Q: The target is a putative bacterial two-component response regulator: MPAKVLIVDDEANIVISLEFLMQQAGYEVAIARNGEEALEQIENFRPDLILLDVMLPGVNGFDILQRVRQHASLHELPVIMLTAKGREVEVTKGLALGANAYITKPFSTRNLLEEVRRQLDACRQMDADKKHETLTD

The starting antibody Fv, numbered sequentially along each chain, is: VH: QVQLQESGPGLVAPSQSLSITCTVSGFSLTNAHINWVRQPPGKGLEWLGMIYHMGITAYNSALKSRLSISKDNSKSQVFLKMNSLHTDDTARYYCARRRPTKTGYWGQGTTLTVSS VL: DIVLTQSPASLSASVGETVTITCRASGNIRQYLAWYQQKQGKSPQLLVYYASNLEDGVPSRFSGSGSGTQYSLKINSLQPDDFGSYYCQHLYEYPTTFGGGTKLEIK

The predicted pose of the binder on its target:
């Protein structure tokens, strides 16, 4: 089953680029252009990873991150922030709130694909570790 | 099994520098975030800083000018370095794996004594 | 920096009692709060994360609650094994500071 990536960003050119890159990498993709759509897609699409722009209209990206971390079953879901240059304060805040990583716009295709793969692989490792701990104890 | 183990010099003179190594096993540093926390004798816990898998660091505001955290993914090691030591830096030093909302795996800690 | 004020600093209680430890934050931490237990000479152990989620393997007599700036850890039906120190930590922004601790002594 291909991994499912949710893209949360309201900038059309960014969304087109990200969707193309994720589909070419073999991922199933859904798009949300605002916070309300993002919350809906988290429940309906059930992504394996979120690419999240924190500067969204309506519900801001930090609120979406908090909602994911509050979720009973999805609180460990990988979230990669999409951020502009010079936003170090927002990057630090997002990482403290539980974002797994960040990608600076404009992004390198290679760096983006490597970070997405790394986060999906880390999620598989955490699931394996959790199953092993349960069985050994 | 996930394990973290700290190792350091034990005893260091004031004004010298400290290097403590956290060696991890059961997971890869390429997809993990590591915190450093210390505890002076008989006192509470103090967060020192962390390093993310991608190499970004964050530090305790009061100690930032003296702290450096780095890692070597191939050796499964994270390094805490602190310069200009004072006797107040005497403490047990822990490394711990952070997950998005929690820090569930801790090393046993290593004691540093700063004394002339 | 966000400061966490834990109270009481120490507490004595008998087996079977219910105790509550509080943690007050100097700013809204939006439930990004963890509780730890630390036995003498041991590493801290996570009890509760995100204010109210119980870590796997922690007995259900432990519970966390709170929001905004006010948080609590409650231990129902205190057992001898609950003796030790308890710390809160916020994970809302860096630095992710700890409370001053609460020493729980069994009478």
């Amino acid at each position: 089953m291909p991994a499912k990536v949710l893209i949360v960003d309201d900038e059309a050119n960014i969304v087109i680029s990200l969707e193309f890159l994720m589909q070419q990498a073999g991922y199933e993709v859904a798009i949300a252009r605002n916070g309300e759509e993002a919350l809906e897609q988290i429940e309906n699409f059930r992504p394996d990873l979120i690419l999240l722009d924190v500067m969204l209209p309506g519900v801001n990206g930090f609120d979406i991150l908090q909602r994911v971390r509050q979720h009973a079953s999805l609180h460990e879901l990988p979230v990669i922030m999409l951020t502009a240059k010079g936003r170090e304060v927002e990057v630090t805040k997002g990482l403290a709130l539980g974002a797994n990583a960040y990608i600076t716009k404009p992004f390198s295709t290679r760096n983006l694909l490597e970070e997405v793969r790394r986060q999906l692989d880390a999620c598989r490792q955490m699931d394996a570790d959790k199953k092993h701990e349960t069985l050994t104890d | 099994q996930v394990q973290l183990q700290e190792s350091g010099p034990g005893l260091v003179a004031p004004s010298q520098s400290l290097s403590i190594t956290c060696t991890v096993s059961g997971f890869s540093l390429t997809n993990a975030h590591i915190n450093w926390v210390r505890q002076p004798p008989g006192k509470g816990l103090e967060w020192l800083g962390m390093i993310y898998h991608m190499g970004i660091t964050a530090y305790n505001s009061a100690l930032k000018s003296r702290l450096s955290i780095s890692k070597d993914n191939s050796k499964s090691q994270v390094f805490l370095k602190m310069n200009s030591l004072h006797t107040d830096d005497t403490a047990r030093y822990y490394c711990a794996r952070r997950r998005p909302t929690k820090t569930g795996y801790w090393g046993q800690g290593t004691t540093l004594t700063v004394s002339s | 920096d966000i400061v966490l004020t834990q109270s009481p600093a120490s507490l004595s209680a008998s087996v079977g009692e219910t105790v509550t430890i509080t943690c007050r934050a100097s700013g809204n931490i939006r439930q990004y709060l963890a509780w730890y237990q630390q036995k003498q000479g041991k590493s801290p152990q996570l009890l509760v994360y995100y204010a109210s989620n119980l870590e796997d393997g922690v007995p259900s007599r432990f519970s966390g609650s709170g929001s905004g700036t006010q948080y609590s850890l409650k231990i129902n039906s205190l057992q001898p094994d609950d003796f030790g120190s308890y710390y809160c930590q916020h994970l809302y922004e860096y630095p992710t500071t700890f409370g001053g601790g609460t020493k729980l002594e069994i009478k």

All structures and effects here come from computer prediction, and real binding may differ.

In CDR-H3, VH R99 packs against target M126. Should I prioritize VH R99Y when choosing which binders to make?

A: There is no particular reason to; predicted binding is about unchanged. Tyrosine also packs on M126, and VH K102 gains a salt bridge to target E76. The M126 contact apparently needs no positive charge. The starting design remains the running best.

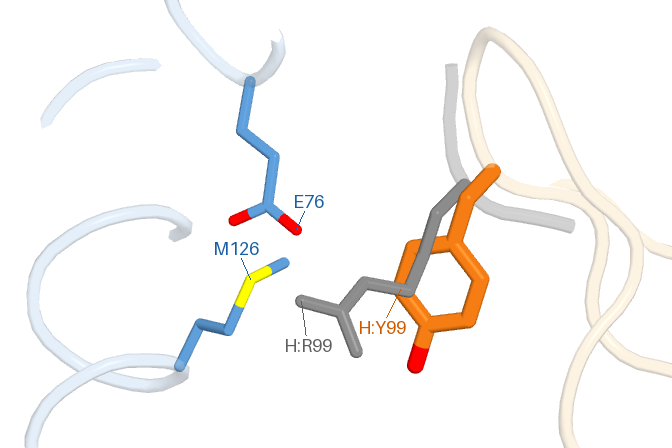
VH R99Y is shown near target E76 and M126, with the old side chain gray, the new one orange and target residues blue. In every panel, a dashed line is a polar contact in that particular model; the description keeps to bonds found in a majority of the models.

Q: VL R30, in CDR-L1, forms a salt bridge with target D63 and hydrogen-bonds to and packs against Q66. Is VL R30Y beneficial, detrimental or neutral?

A: Neutral, in the prediction. Tyrosine only grazes target Q66 and Q70, while VL Y50 gains packing on R69. The salt bridge seems dispensable, or its loss is offset. The mutation is not kept.

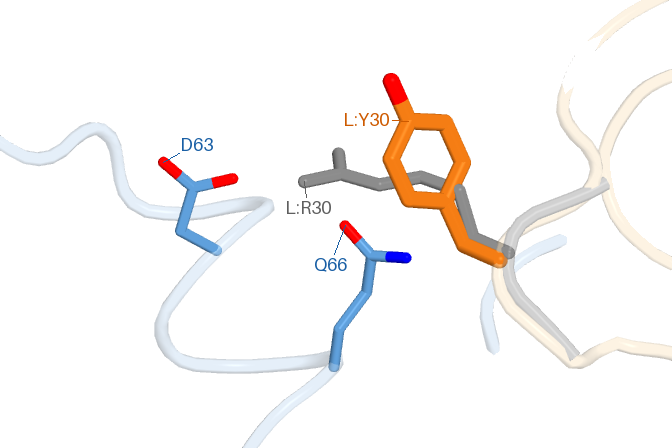
VL R30Y is shown with target D63 and Q66.

Q: VL Y32, in CDR-L1, packs on target Q66 and L97 and hydrogen-bonds to the L97 backbone. Framework VL Y49 packs against and hydrogen-bonds to target H75. Does VL Y32W/Y49D weaken binding?

A: Yes, it is predicted to weaken it greatly, and the pair is dropped. The variant cannot be placed reliably on the target. Tryptophan may crowd its site, or aspartate may be a poor substitute for a ring against H75.

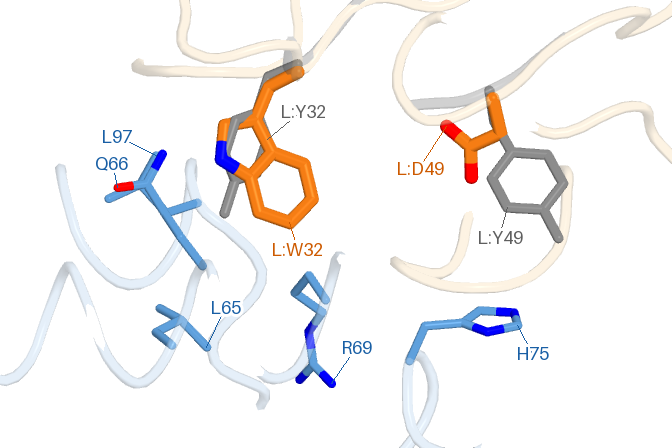
VL Y32W/Y49D is overlaid on the earlier design's pose, near target Q66, H75 and L97.

Q: VH N31, in CDR-H1, rests on target R118 and A122. VH Y52, in CDR-H2, packs on target L95 and hydrogen-bonds to its backbone. Should I prioritize VH N31I/Y52L?

A: No, predicted binding falls, so the running best stands. Both new side chains lack hydrogen-bonding groups, but the pose is too uncertain to say whether that matters or which mutation is responsible.

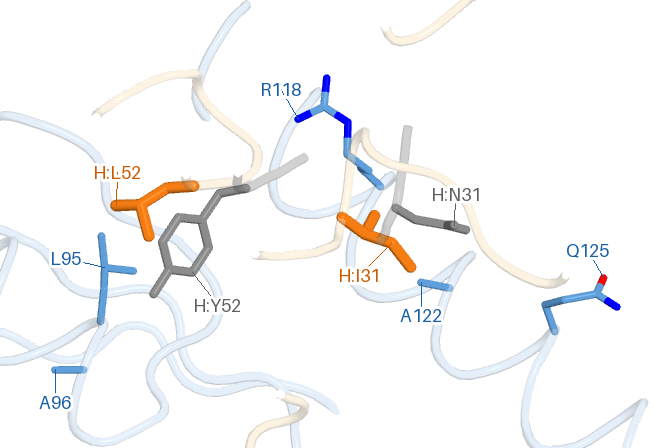
VH N31I/Y52L is shown with target L95, R118 and A122.

Q: VL Y50, in CDR-L2, packs against and hydrogen-bonds to target Q70. Which label fits VL Y50T?

A: Beneficial, by prediction, and it becomes the running best. Threonine only brushes target R69, while the backbone of VL R30 gains a hydrogen bond to Q70. A smaller side chain may let this target helix settle closer to CDR-L1.

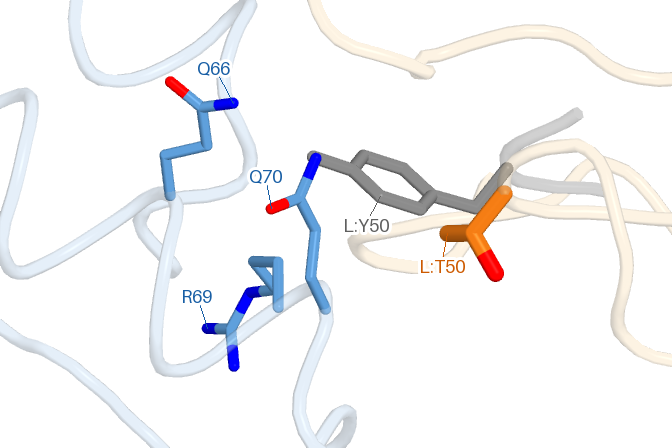
VL Y50T is shown with target Q66, R69 and Q70.

Q: VH H33, in CDR-H1, makes only glancing contact with target N100. Does VH H33Q weaken binding?

A: No, it is expected to strengthen it, and it is carried forward. Glutamine makes no lasting target contact, so the benefit is probably indirect. VH N31 gains a hydrogen bond to target Q119. VH Y52 now packs on target N100 and shifts its hydrogen bond from the L95 backbone to that of N100.

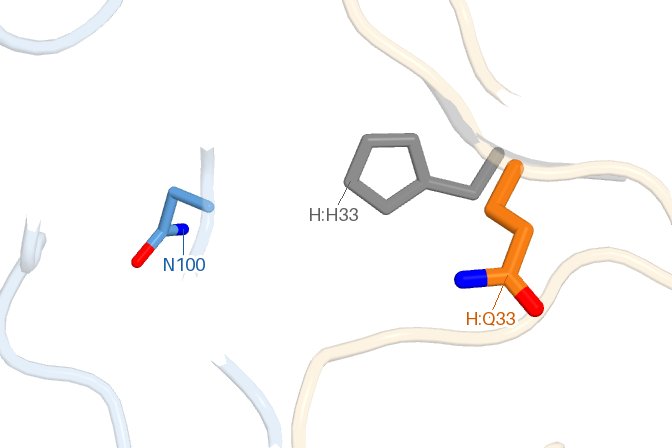
VH H33Q is shown with target N100.

Q: VH K102, in CDR-H3, grazes target E76, and VL Y92, in CDR-L3, packs on target K93 and L97. Should I prioritize VH K102I with VL Y92M?

A: No, predicted binding falls sharply, and neither is kept. Isoleucine has no stable contact, and methionine merely skims target K93, A96 and L97. Despite new contacts elsewhere, VH M54 leaves target A101 and VL E93 loses its salt bridge to K93. Losing the ring's broad packing surface is a plausible cause, though the lysine change may contribute.

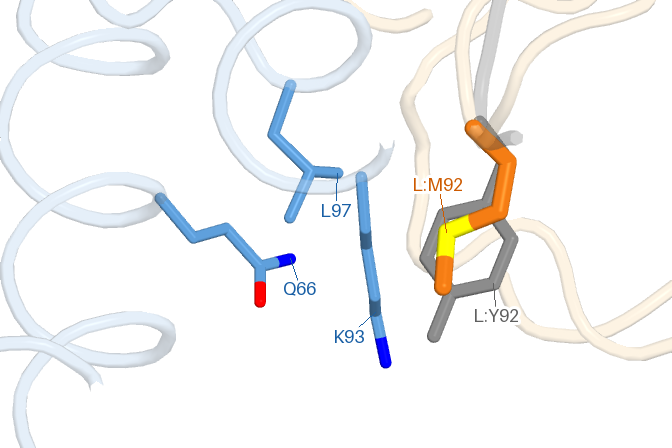
VL Y92M is shown with target K93 and L97.

Q: VL Y32 still lies against target Q66 and L97, hydrogen-bonding to the L97 backbone. VL Y94, in CDR-L3, packs on target T92 and A96. How would you label VL Y32F/Y94L?

A: Strongly detrimental in the prediction, so it is discarded. Phenylalanine packs on target Q66, R69 and Q70 instead of L97, and leucine retains only A96. VH N31 loses its bond to Q119, and VH Y52 returns from N100 to the L95 backbone. A ring unable to hydrogen-bond, or reduced coverage by leucine, could shift the interface.

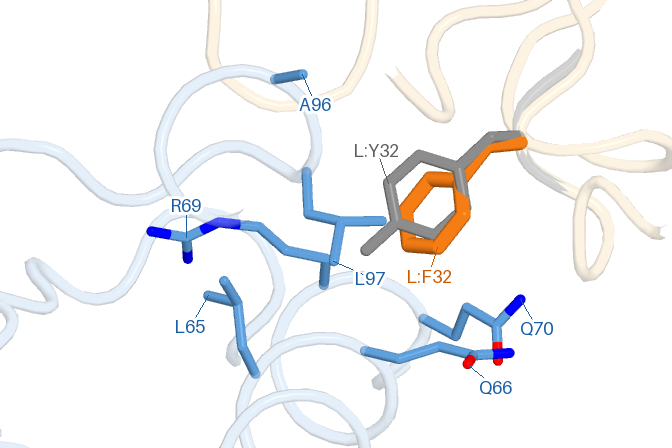
VL Y32F is shown with target Q66, R69, Q70 and L97.

Q: VH N31 packs on target R118 and hydrogen-bonds to Q119. VH R98, in CDR-H3, packs on target A96 and hydrogen-bonds to its backbone. Does VH N31L/R98M weaken binding?

A: Yes, modelled binding is far weaker, and the running best stays. No dependable pose emerges. Neither replacement can donate those side-chain hydrogen bonds, which may explain the loss, but their effects cannot be separated.

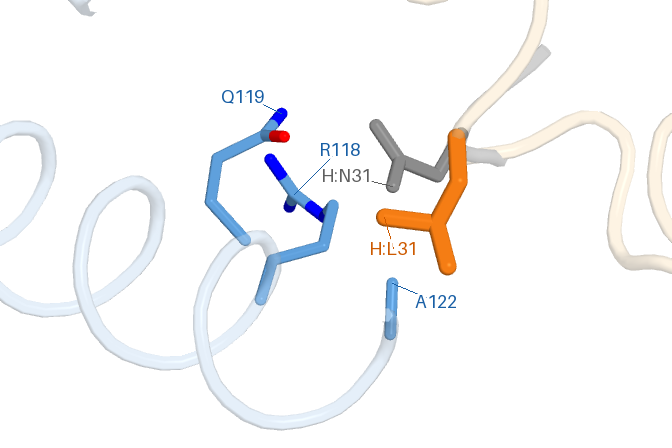
VH N31L is shown with target R118, Q119 and A122.

Q: In CDR-H3, VH R99 packs on target M126 and VH T101 on target R69. Should I prioritize VH R99Y/T101V?

A: Yes, predicted binding rises, making this the running best. Valine keeps the R69 contact, tyrosine has no persistent partner, and VL E93 loses its salt bridge to target K93. These contacts do not explain the gain. Valine may suit the hydrocarbon stretch of R69, but R99Y was neutral on an earlier background, so the credit stays with the pair.

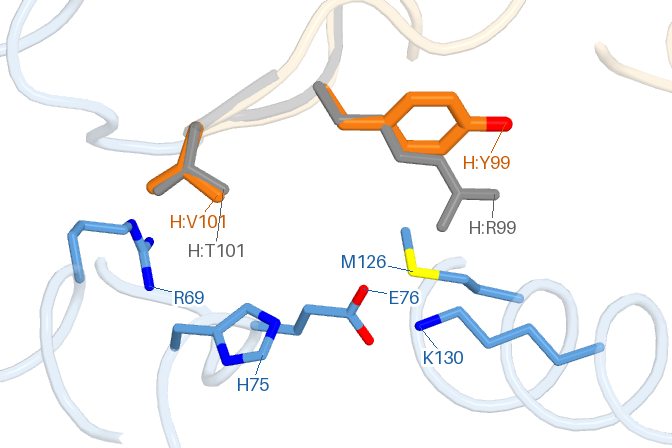
VH R99Y/T101V is shown with target R69, E76 and M126.

Q: VL Y94 sits against target T92 and A96. Is VL Y94W beneficial, detrimental or neutral?

A: It is predicted to be detrimental and is left behind. Tryptophan keeps that packing, reaches target L95 and hydrogen-bonds to the T92 backbone, yet VH N31 loses its bond to Q119. The larger ring may gain locally while nudging the rest of the Fv out of place.

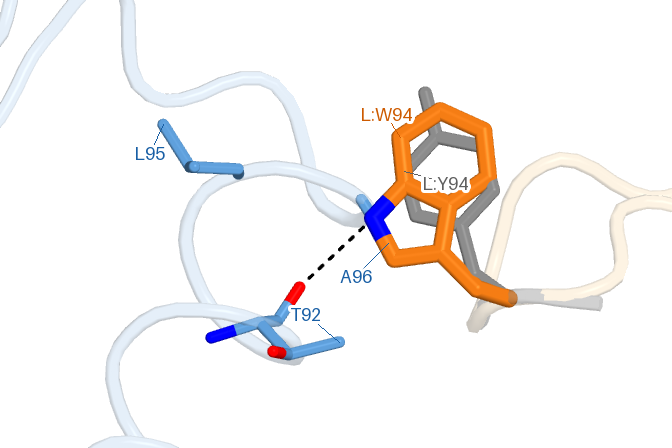
VL Y94W is shown with target T92, L95 and A96.

Q: Returning to VL Y32, with its packing on target Q66 and L97 and its bond to the L97 backbone, does VL Y32N weaken binding?

A: No, computed binding strengthens, giving a new running best. Asparagine hydrogen-bonds to Q66, which VL R30 stops doing. VH V101 gains packing on target H75, VL Y94 reaches L95, and VL E93 regains its salt bridge to K93. A small polar residue probably lets its neighbors seat better, consistent with the losses in variants carrying tryptophan or phenylalanine here.

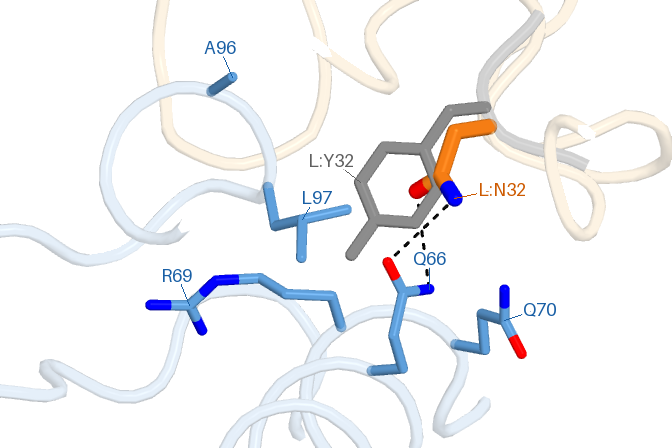
VL Y32N is shown with target Q66 and L97.

Q: VH Y52 now packs on target L95, N100 and A101 and hydrogen-bonds to the A99 and N100 backbones. Should I prioritize VH Y52S?

A: Not particularly; expected binding is about the same, and tyrosine stays. Serine hardly reaches L95, and VH N31 loses its bond to Q119. However, VH H53 picks up a hydrogen bond to the N100 backbone, which may compensate.

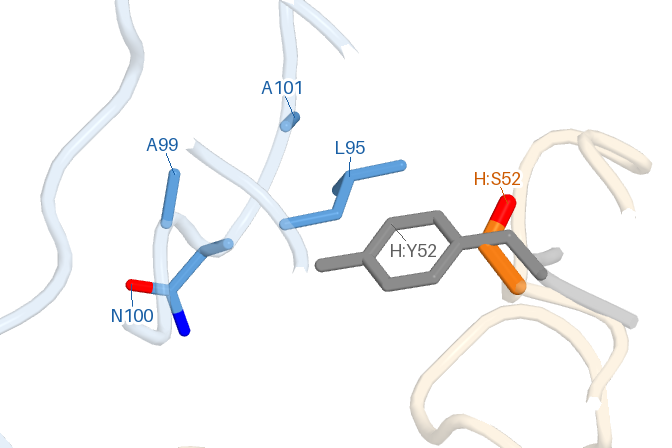
VH Y52S is shown with target L95, A99, N100 and A101.

Q: VH A32, in CDR-H1, has no regular target contact, while VH P100, in CDR-H3, packs on target R69 and G98. Which label fits VH A32V/P100T?

A: Beneficial, according to the prediction, and both join the running best. Valine grazes target M126, and threonine keeps R69. VH V2 gains packing on target D129 and VH N31 on A122, while VH Q33 hydrogen-bonds to the L95 backbone. VH M54 leaves A101 and VH V101 leaves H75. Added bulk and release from proline's rigidity may together reseat the loops.

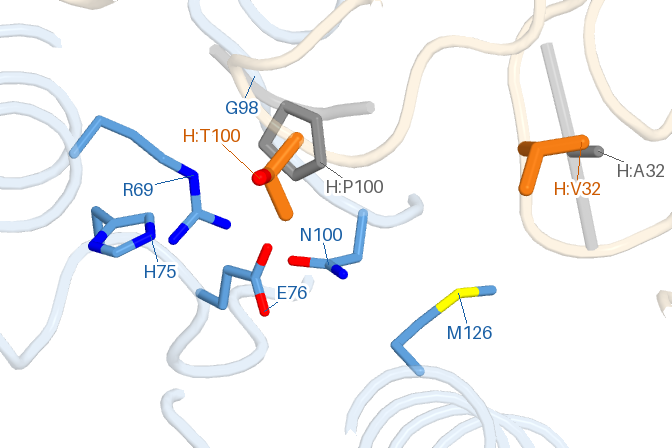
VH A32V/P100T is shown with target R69, G98 and M126.

Q: VL T50 now packs on target Q70, and VL Y94 on target T92, L95 and A96. Does VL T50E/Y94W weaken binding?

A: Yes, severely in the prediction, so it is set aside. Its placement on the target is uncertain. Y94W was already unfavorable alone, and a longer, charged glutamate may fit poorly against Q70.

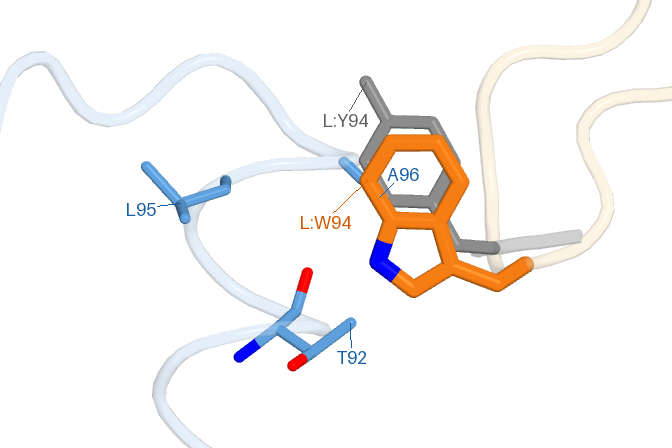
VL Y94W is overlaid on the earlier design's pose, near target T92, L95 and A96.

Q: Which design is best overall?

A: The one with VH A32V/H33Q/R99Y/P100T/T101V and VL Y32N/Y50T. It has a confidently modelled interface and is predicted to bind far better than the start: VH: QVQLQESGPGLVAPSQSLSITCTVSGFSLTNVQINWVRQPPGKGLEWLGMIYHMGITAYNSALKSRLSISKDNSKSQVFLKMNSLHTDDTARYYCARRYTVKTGYWGQGTTLTVSS VL: DIVLTQSPASLSASVGETVTITCRASGNIRQNLAWYQQKQGKSPQLLVYTASNLEDGVPSRFSGSGSGTQYSLKINSLQPDDFGSYYCQHLYEYPTTFGGGTKLEIK

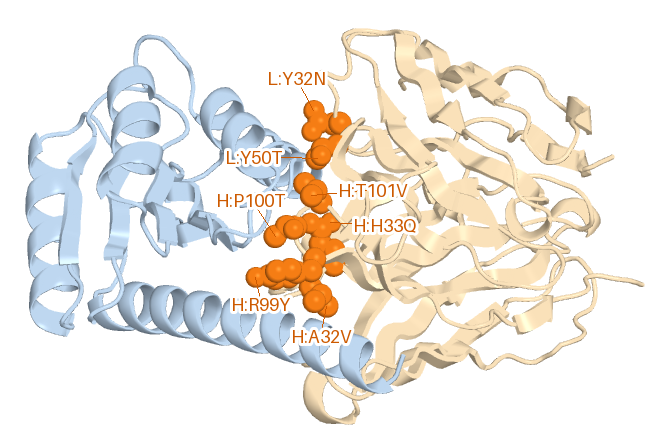
The final complex shows the target in pale blue, the binder in pale orange and side chains that differ from the start as orange spheres.

Q: What does this target want from a binder?

A: The predictions favor packing and backbone hydrogen bonds around target T92 to Y102. VL Y92 and Y94 and VH Y52, M54 and I56 supply the packing, while VH Q33, Y52 and R98 bond to the backbone, though VH 52 also tolerates serine.

Near target Q66 to Q70, they favor small polar residues at VL 32 and 50, with compact VH T100 and V101 against R69. VL Y49 holds target H75. Along the target's last helix, VH N31 and H53 meet R118, VH R97 and Y99 cover M126, and VH Y105 bonds to E133.

They disfavor tryptophan at VL 94, despite its extra contacts. With less certainty, because these mutations came in pairs, they also argue against hydrophobic replacements for VH N31, R98 and K102, acidic residues at VL 49 and 50, and removing the rings at VL 92 and 94.